# Interface replacements in a nanobody against FlbD

The starting design is a 122-residue nanobody (VHH) modelled against strands and neighbouring loops of the flagellar protein FlbD from Lichenibacterium. All structures and binding changes here come from computational prediction, not measurement.

Target sequence: MRFLRLTQANTGVTIHVNMDQVVVIAPNKTGGAVLLTTAVDKDAARIVPVKETPQEVVAMLDAGAKPAG

Starting design: QVQLVESGGGLVQAGASLRLSCAASGSISSDAIQLMGWYRQAPGKQRELVAAIASIGDKTNYADSVKGRFTISRDRAKNMVYLQMNSLKPEDTAVYYCNFIIWADGEFQESWGQGTQVTVSS

Numbering is sequential along each chain, not by an antibody scheme, and residues belong to the binder unless labelled as the target's.

Gln34 and Leu35 in CDR1 join Ile101 and Phe108 in CDR3 around target Leu36. Framework Tyr39 and CDR3 Asn99 hydrogen-bond to target Arg46, which also forms a salt bridge with Glu110. In CDR2, Lys59 and Asn61 hydrogen-bond to the target backbone. Each step modifies the parent sequence, meaning the best design so far.

## Step 1: Leu35→Tyr/Asn61→Thr

With Leu35→Tyr/Asn61→Thr, predicted binding comes out weaker than for the parent sequence. In the parent, Leu35 rests against target Leu36, and Asn61 bonds to the backbone of target Thr38. Tyrosine may crowd the first contact and threonine may miss the second, but the variant cannot be placed reliably.

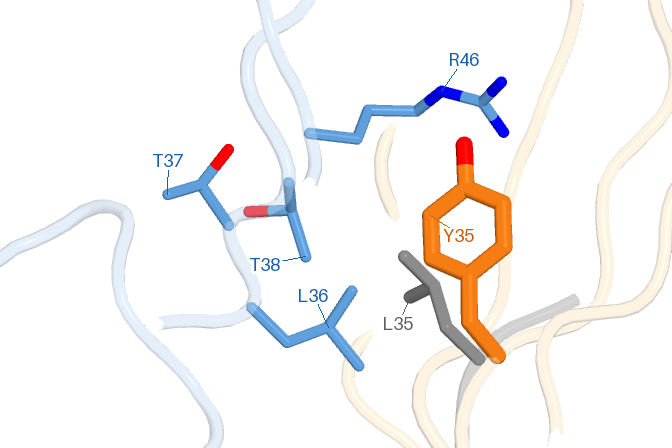
Leu35→Tyr beside target Leu36, Thr37, Thr38 and Arg46, with the old side chain gray, the new one orange and target residues blue. Each close-up shows one of several predicted models, with close polar atoms joined by dashes; some don't hold up in repeat predictions, and the text doesn't count them.

## Step 2: Gln34→Leu/Asn99→Trp

Gln34→Leu/Asn99→Trp yields a much looser predicted binder than the parent sequence. No dependable pose emerges. A bulky indole could disrupt the hydrogen bond from position 99 to target Arg46, although changing Gln34 beside target Leu36 may also contribute.

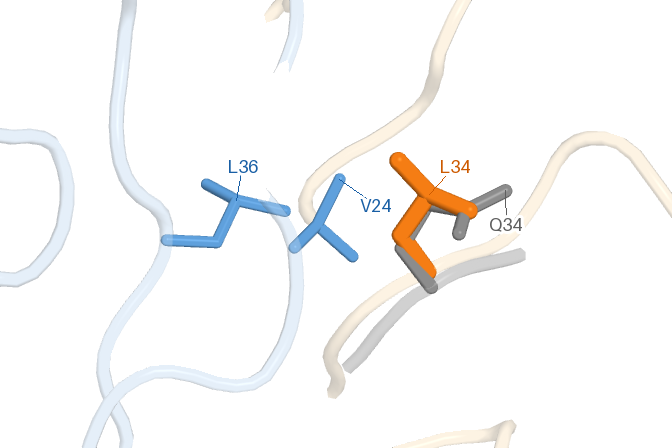
Gln34→Leu near target Val24 and Leu36.

## Step 3: Lys59→Val/Ile101→Gln

Checked in silico, Lys59→Val/Ile101→Gln looks like a large downgrade. Valine cannot reproduce a lysine side-chain bond to the backbone of target Asp20, and glutamine brings a polar amide where Ile101 meets target Leu36 and Ile47. Either could matter, and the new contacts are uncertain.

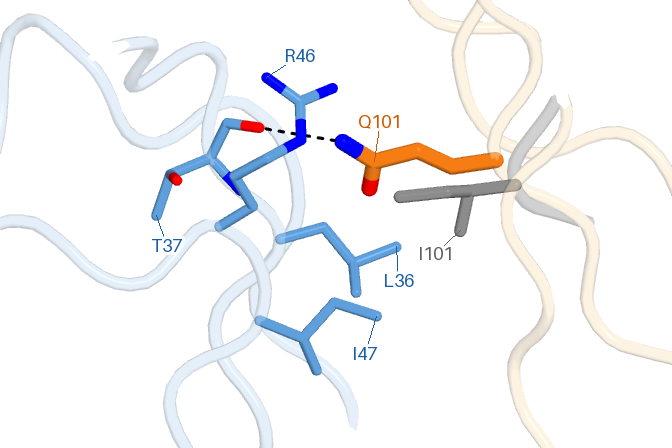
Ile101→Gln among target Leu36, Thr37, Arg46 and Ile47.

## Step 4: Asp105→Leu/Phe108→Ser

With Asp105→Leu/Phe108→Ser, modelled binding is far weaker than the parent's. Phe108 covers target Val24, Val34, Leu36 and Ile47, a hydrophobic patch that a small, polar serine would probably leave exposed. The backbone bond from Asp105 to target Lys29 may also suffer, but the variant's position is unresolved.

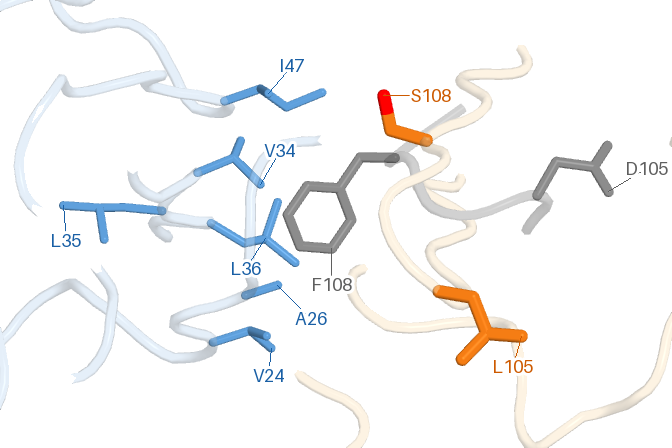
Asp105→Leu/Phe108→Ser laid onto the parent's pose, near target Val24, Val34, Leu36 and Ile47.

## Step 5: Asp31→Asn/Gln34→Leu

The variant Asp31→Asn/Gln34→Leu is expected to bind more loosely than the parent sequence. Asp31 in CDR1 makes no lasting target contact, whereas Gln34 lies against target Leu36. That casts suspicion on position 34, though the replacements are not separated and the pose is unreliable.

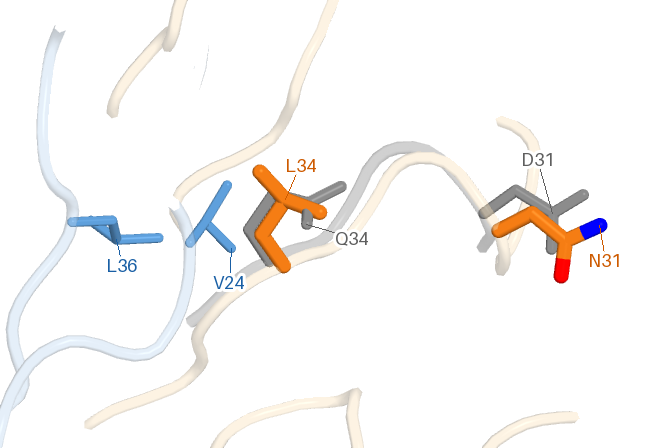
Asp31→Asn/Gln34→Leu with target Val24 and Leu36.

## Step 6: Leu35→Ile/Asn61→Asp

In silico, Leu35→Ile/Asn61→Asp appears to be a downgrade. Isoleucine branches closer to the backbone and may fit target Leu36 less well. Aspartate adds charge and removes a hydrogen-bond donor beside target Thr38. Without a settled pose, both explanations remain tentative.

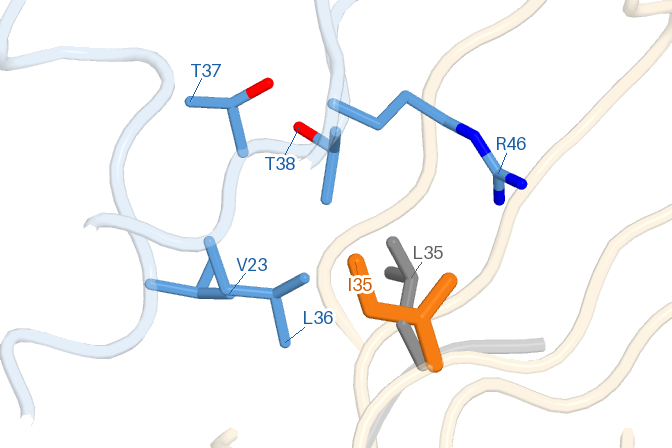
Leu35→Ile facing target Val23, Leu36, Thr37 and Thr38.

## Step 7: Leu35→Gln/Ile101→Leu

With Leu35→Gln/Ile101→Leu, computed binding falls far below the parent's. Both original side chains contact target Leu36, so making one polar while reshaping the other plausibly disturbs the hydrophobic centre. The model offers no trustworthy new arrangement.

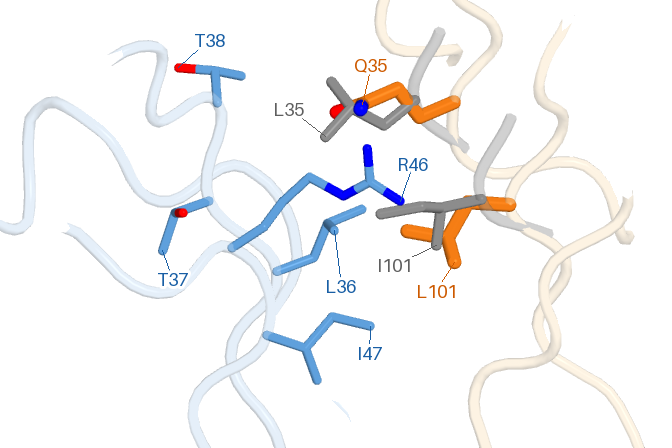
Leu35→Gln/Ile101→Leu around target Leu36, Arg46 and Ile47.

## Step 8: Gln34→Leu/Ser55→Ala

Gln34→Leu/Ser55→Ala gives a looser predicted binder than the parent sequence. Ser55 in CDR2 has no consistent target partner, and the variant's placement is uncertain. Every variant carrying Leu34 so far has lost ground, suggesting that added hydrophobicity beside target Leu36 is not enough.

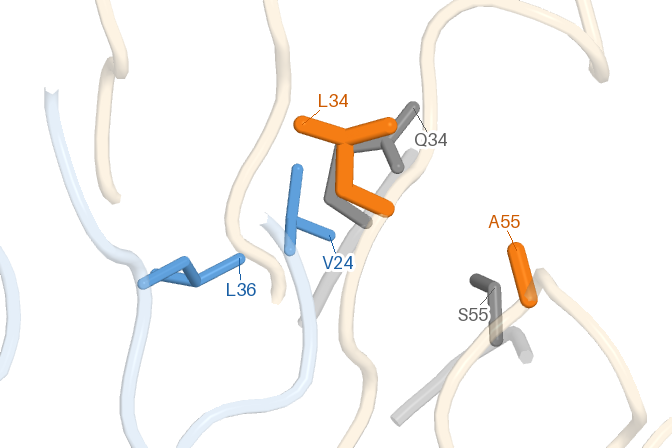
Gln34→Leu/Ser55→Ala with target Val24 and Leu36.

## Step 9: Gln34→Tyr

Checked computationally, Gln34→Tyr looks like a downgrade. The ring may fit against target Leu36 less easily than flexible glutamine in this parent, though no reliable structure shows this. The starting design remains the parent sequence.

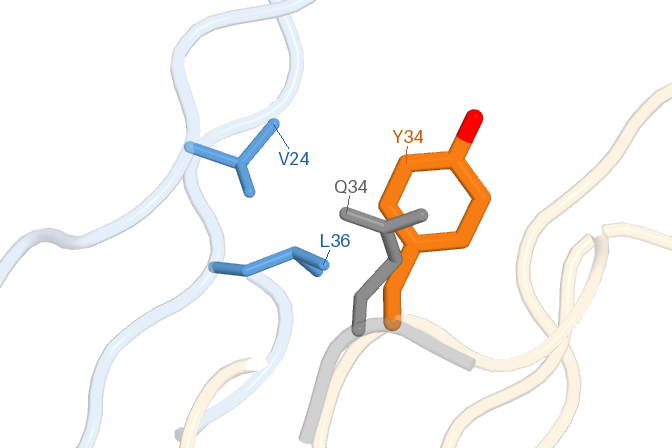
Gln34→Tyr near target Val24 and Leu36.

## Step 10: Asp105→Gly/Gly106→Tyr

With Asp105→Gly/Gly106→Tyr, predicted binding is weaker than the parent's. The Asp105 backbone bonds to target Lys29, while Gly106 grazes target Pro27 and Lys29. Moving the flexible glycine and adding a ring could reshape this part of CDR3, but the resulting contacts are unknown.

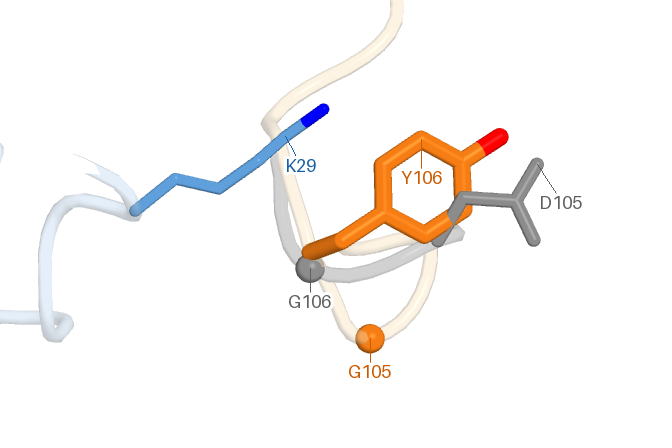
Asp105→Gly/Gly106→Tyr beside target Lys29.

## Step 11: Gln34→Tyr/Asn61→Met

Gln34→Tyr/Asn61→Met produces a tighter predicted binder and becomes the parent sequence. The pose shifts. Position 61 exchanges its bond to the target Thr38 backbone for contacts with target Gln21 and Val23, which plausibly suit methionine's long, nonpolar chain.

Tyr34 only brushes target Leu36, but Ile33 now meets that residue, and Leu35 gains target Val23 and Thr37. Tyr39, Leu49 and Ala54 lose their packing against target Arg46, Val40 and Val23, respectively. Because Tyr34 alone is unfavourable, Met61 appears to make the difference, although it may need Tyr34 to do so.

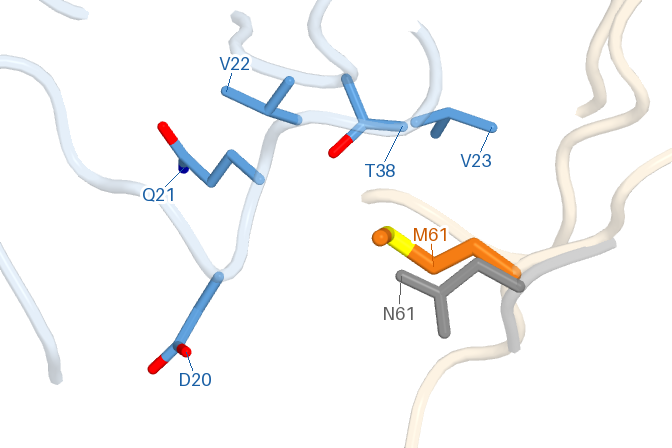
Asn61→Met near target Gln21, Val23 and Thr38, with the old binder laid onto the new pose.

## Step 12: Ile102→Met

In silico, Ile102→Met looks like a wash, and the parent sequence is kept. Either side chain at this CDR3 position merely skims target Ile47. Tyr39 gains a bond to the target Thr38 backbone, perhaps offsetting the loss of contact between Leu35 and target Thr37, and between Trp112 and target Val40.

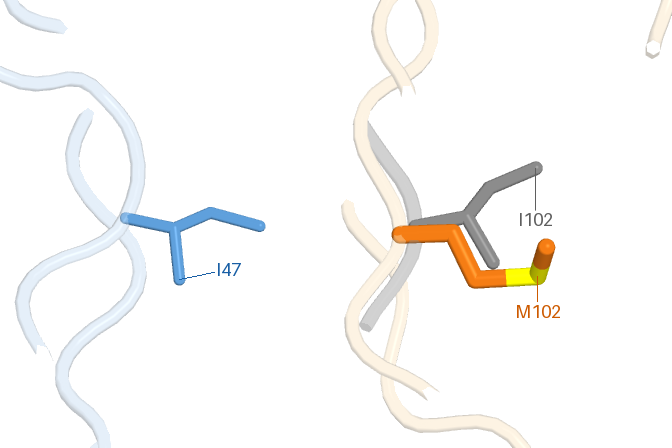
Ile102→Met beside target Ile47.

## Step 13: Leu35→Ser/Glu110→Arg

With Leu35→Ser/Glu110→Arg, modelled binding comes out far weaker than for the parent sequence. Serine is probably too small and polar to cover target Val23, Leu36 and Thr37. Arginine replaces the salt-bridge partner of target Arg46 with a like charge. Either could explain the loss, and no pose is well supported.

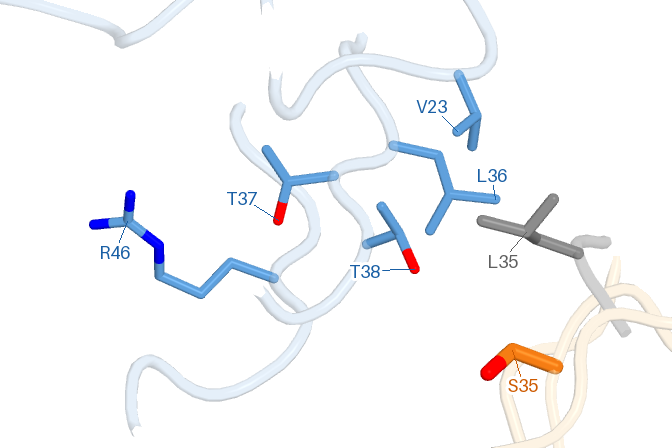
Leu35→Ser facing target Val23, Leu36, Thr37 and Arg46.

## Step 14: Gly106→Glu

The Gly106→Glu variant is predicted to bind more tightly than the parent sequence and is carried forward. Where glycine has no stable contact, glutamate hydrogen-bonds to target Asn28 and Thr30 and lies against the latter. Its carboxylate likely suits their amide and hydroxyl donors. Asp31 also gains a salt bridge to target Lys29 and Trp103 a hydrogen bond to target Asn28, while Trp112 leaves target Val40.

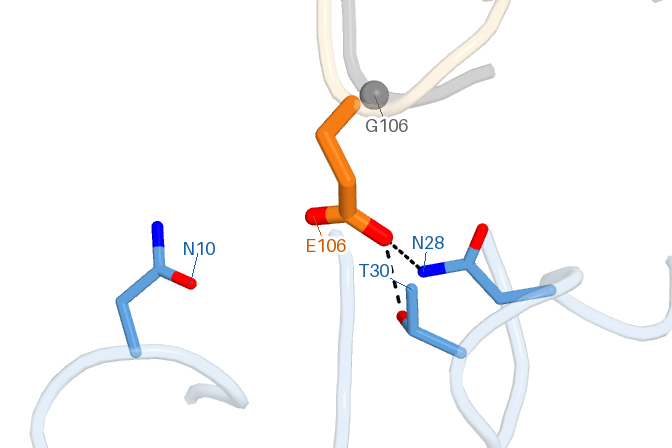
Gly106→Glu with target Asn10, Asn28 and Thr30.

## Step 15: Leu35→Phe/Phe108→Gln

Checked in silico, Leu35→Phe/Phe108→Gln looks like a large downgrade. Phenylalanine may be too bulky where leucine meets target Val23, Leu36 and Thr37, while glutamine removes the ring now lying against target Arg46 and Ile47. The variant cannot be positioned with confidence, and the two effects are not separated.

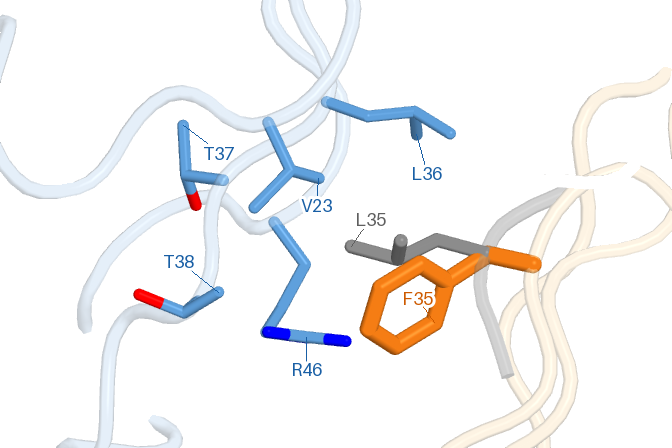
Leu35→Phe facing target Val23, Leu36, Thr37 and Thr38.

## Step 16: Ser55→Gly/Ile56→Ser

With Ser55→Gly/Ile56→Ser, predicted binding comes out stronger than the parent's, and both replacements are kept. Ile56 only grazes target Val24 and Ala26, and neither new residue holds a target contact, so direct contacts do not explain the gain.

Smaller side chains may let CDR2 settle differently. Lys59 gains a bond to the target Val22 backbone, Tyr34 closes onto target Leu36, and Phe108 reaches target Val34. The Asp31 salt bridge, the Trp103 bond to target Asn28 and the Ile33 contact with target Leu36 are lost.

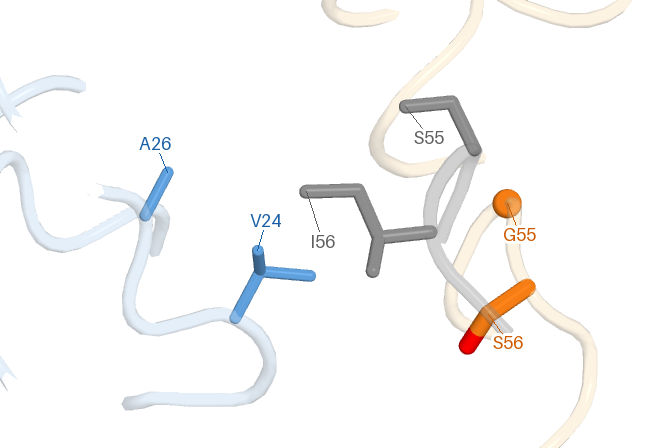
Ser55→Gly/Ile56→Ser near target Val24 and Ala26.

## The final design

The best design comes from step 16 and carries Gln34→Tyr/Ser55→Gly/Ile56→Ser/Asn61→Met/Gly106→Glu. It is predicted to bind far better than the starting design, with a confidently modelled interface.

Final sequence: QVQLVESGGGLVQAGASLRLSCAASGSISSDAIYLMGWYRQAPGKQRELVAAIAGSGDKTMYADSVKGRFTISRDRAKNMVYLQMNSLKPEDTAVYYCNFIIWADEEFQESWGQGTQVTVSS

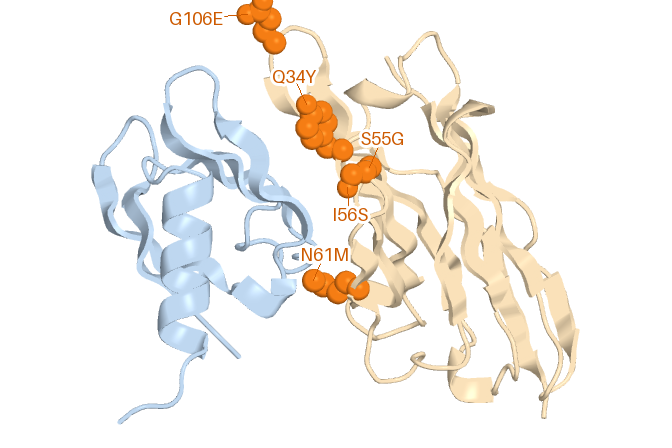
The final complex, with the target pale blue, the binder pale orange and side chains that differ from the start as orange spheres.

## What FlbD wants from a binder

The predictions favour hydrophobic cover for target Leu36, supplied by Tyr34, Leu35, Ile101 and Phe108, with the last two extending to target Ile47. Around target Arg46, they retain hydrogen-bonding Tyr39 and Asn99, acidic Glu110 and aromatic Trp112.

At the edges, they favour methionine at 61 (alongside Tyr34) against target Gln21 and Val23, small residues at 55 and 56, and glutamate at 106, although its bonds to target Asn28 and Thr30 are not among the final design's main contacts.

They disfavour replacing Leu35, placing polar residues at 101 or 108, and confronting target Arg46 with bulk at 99 or positive charge at 110. These cautions come from paired replacements, so each position's share remains an inference.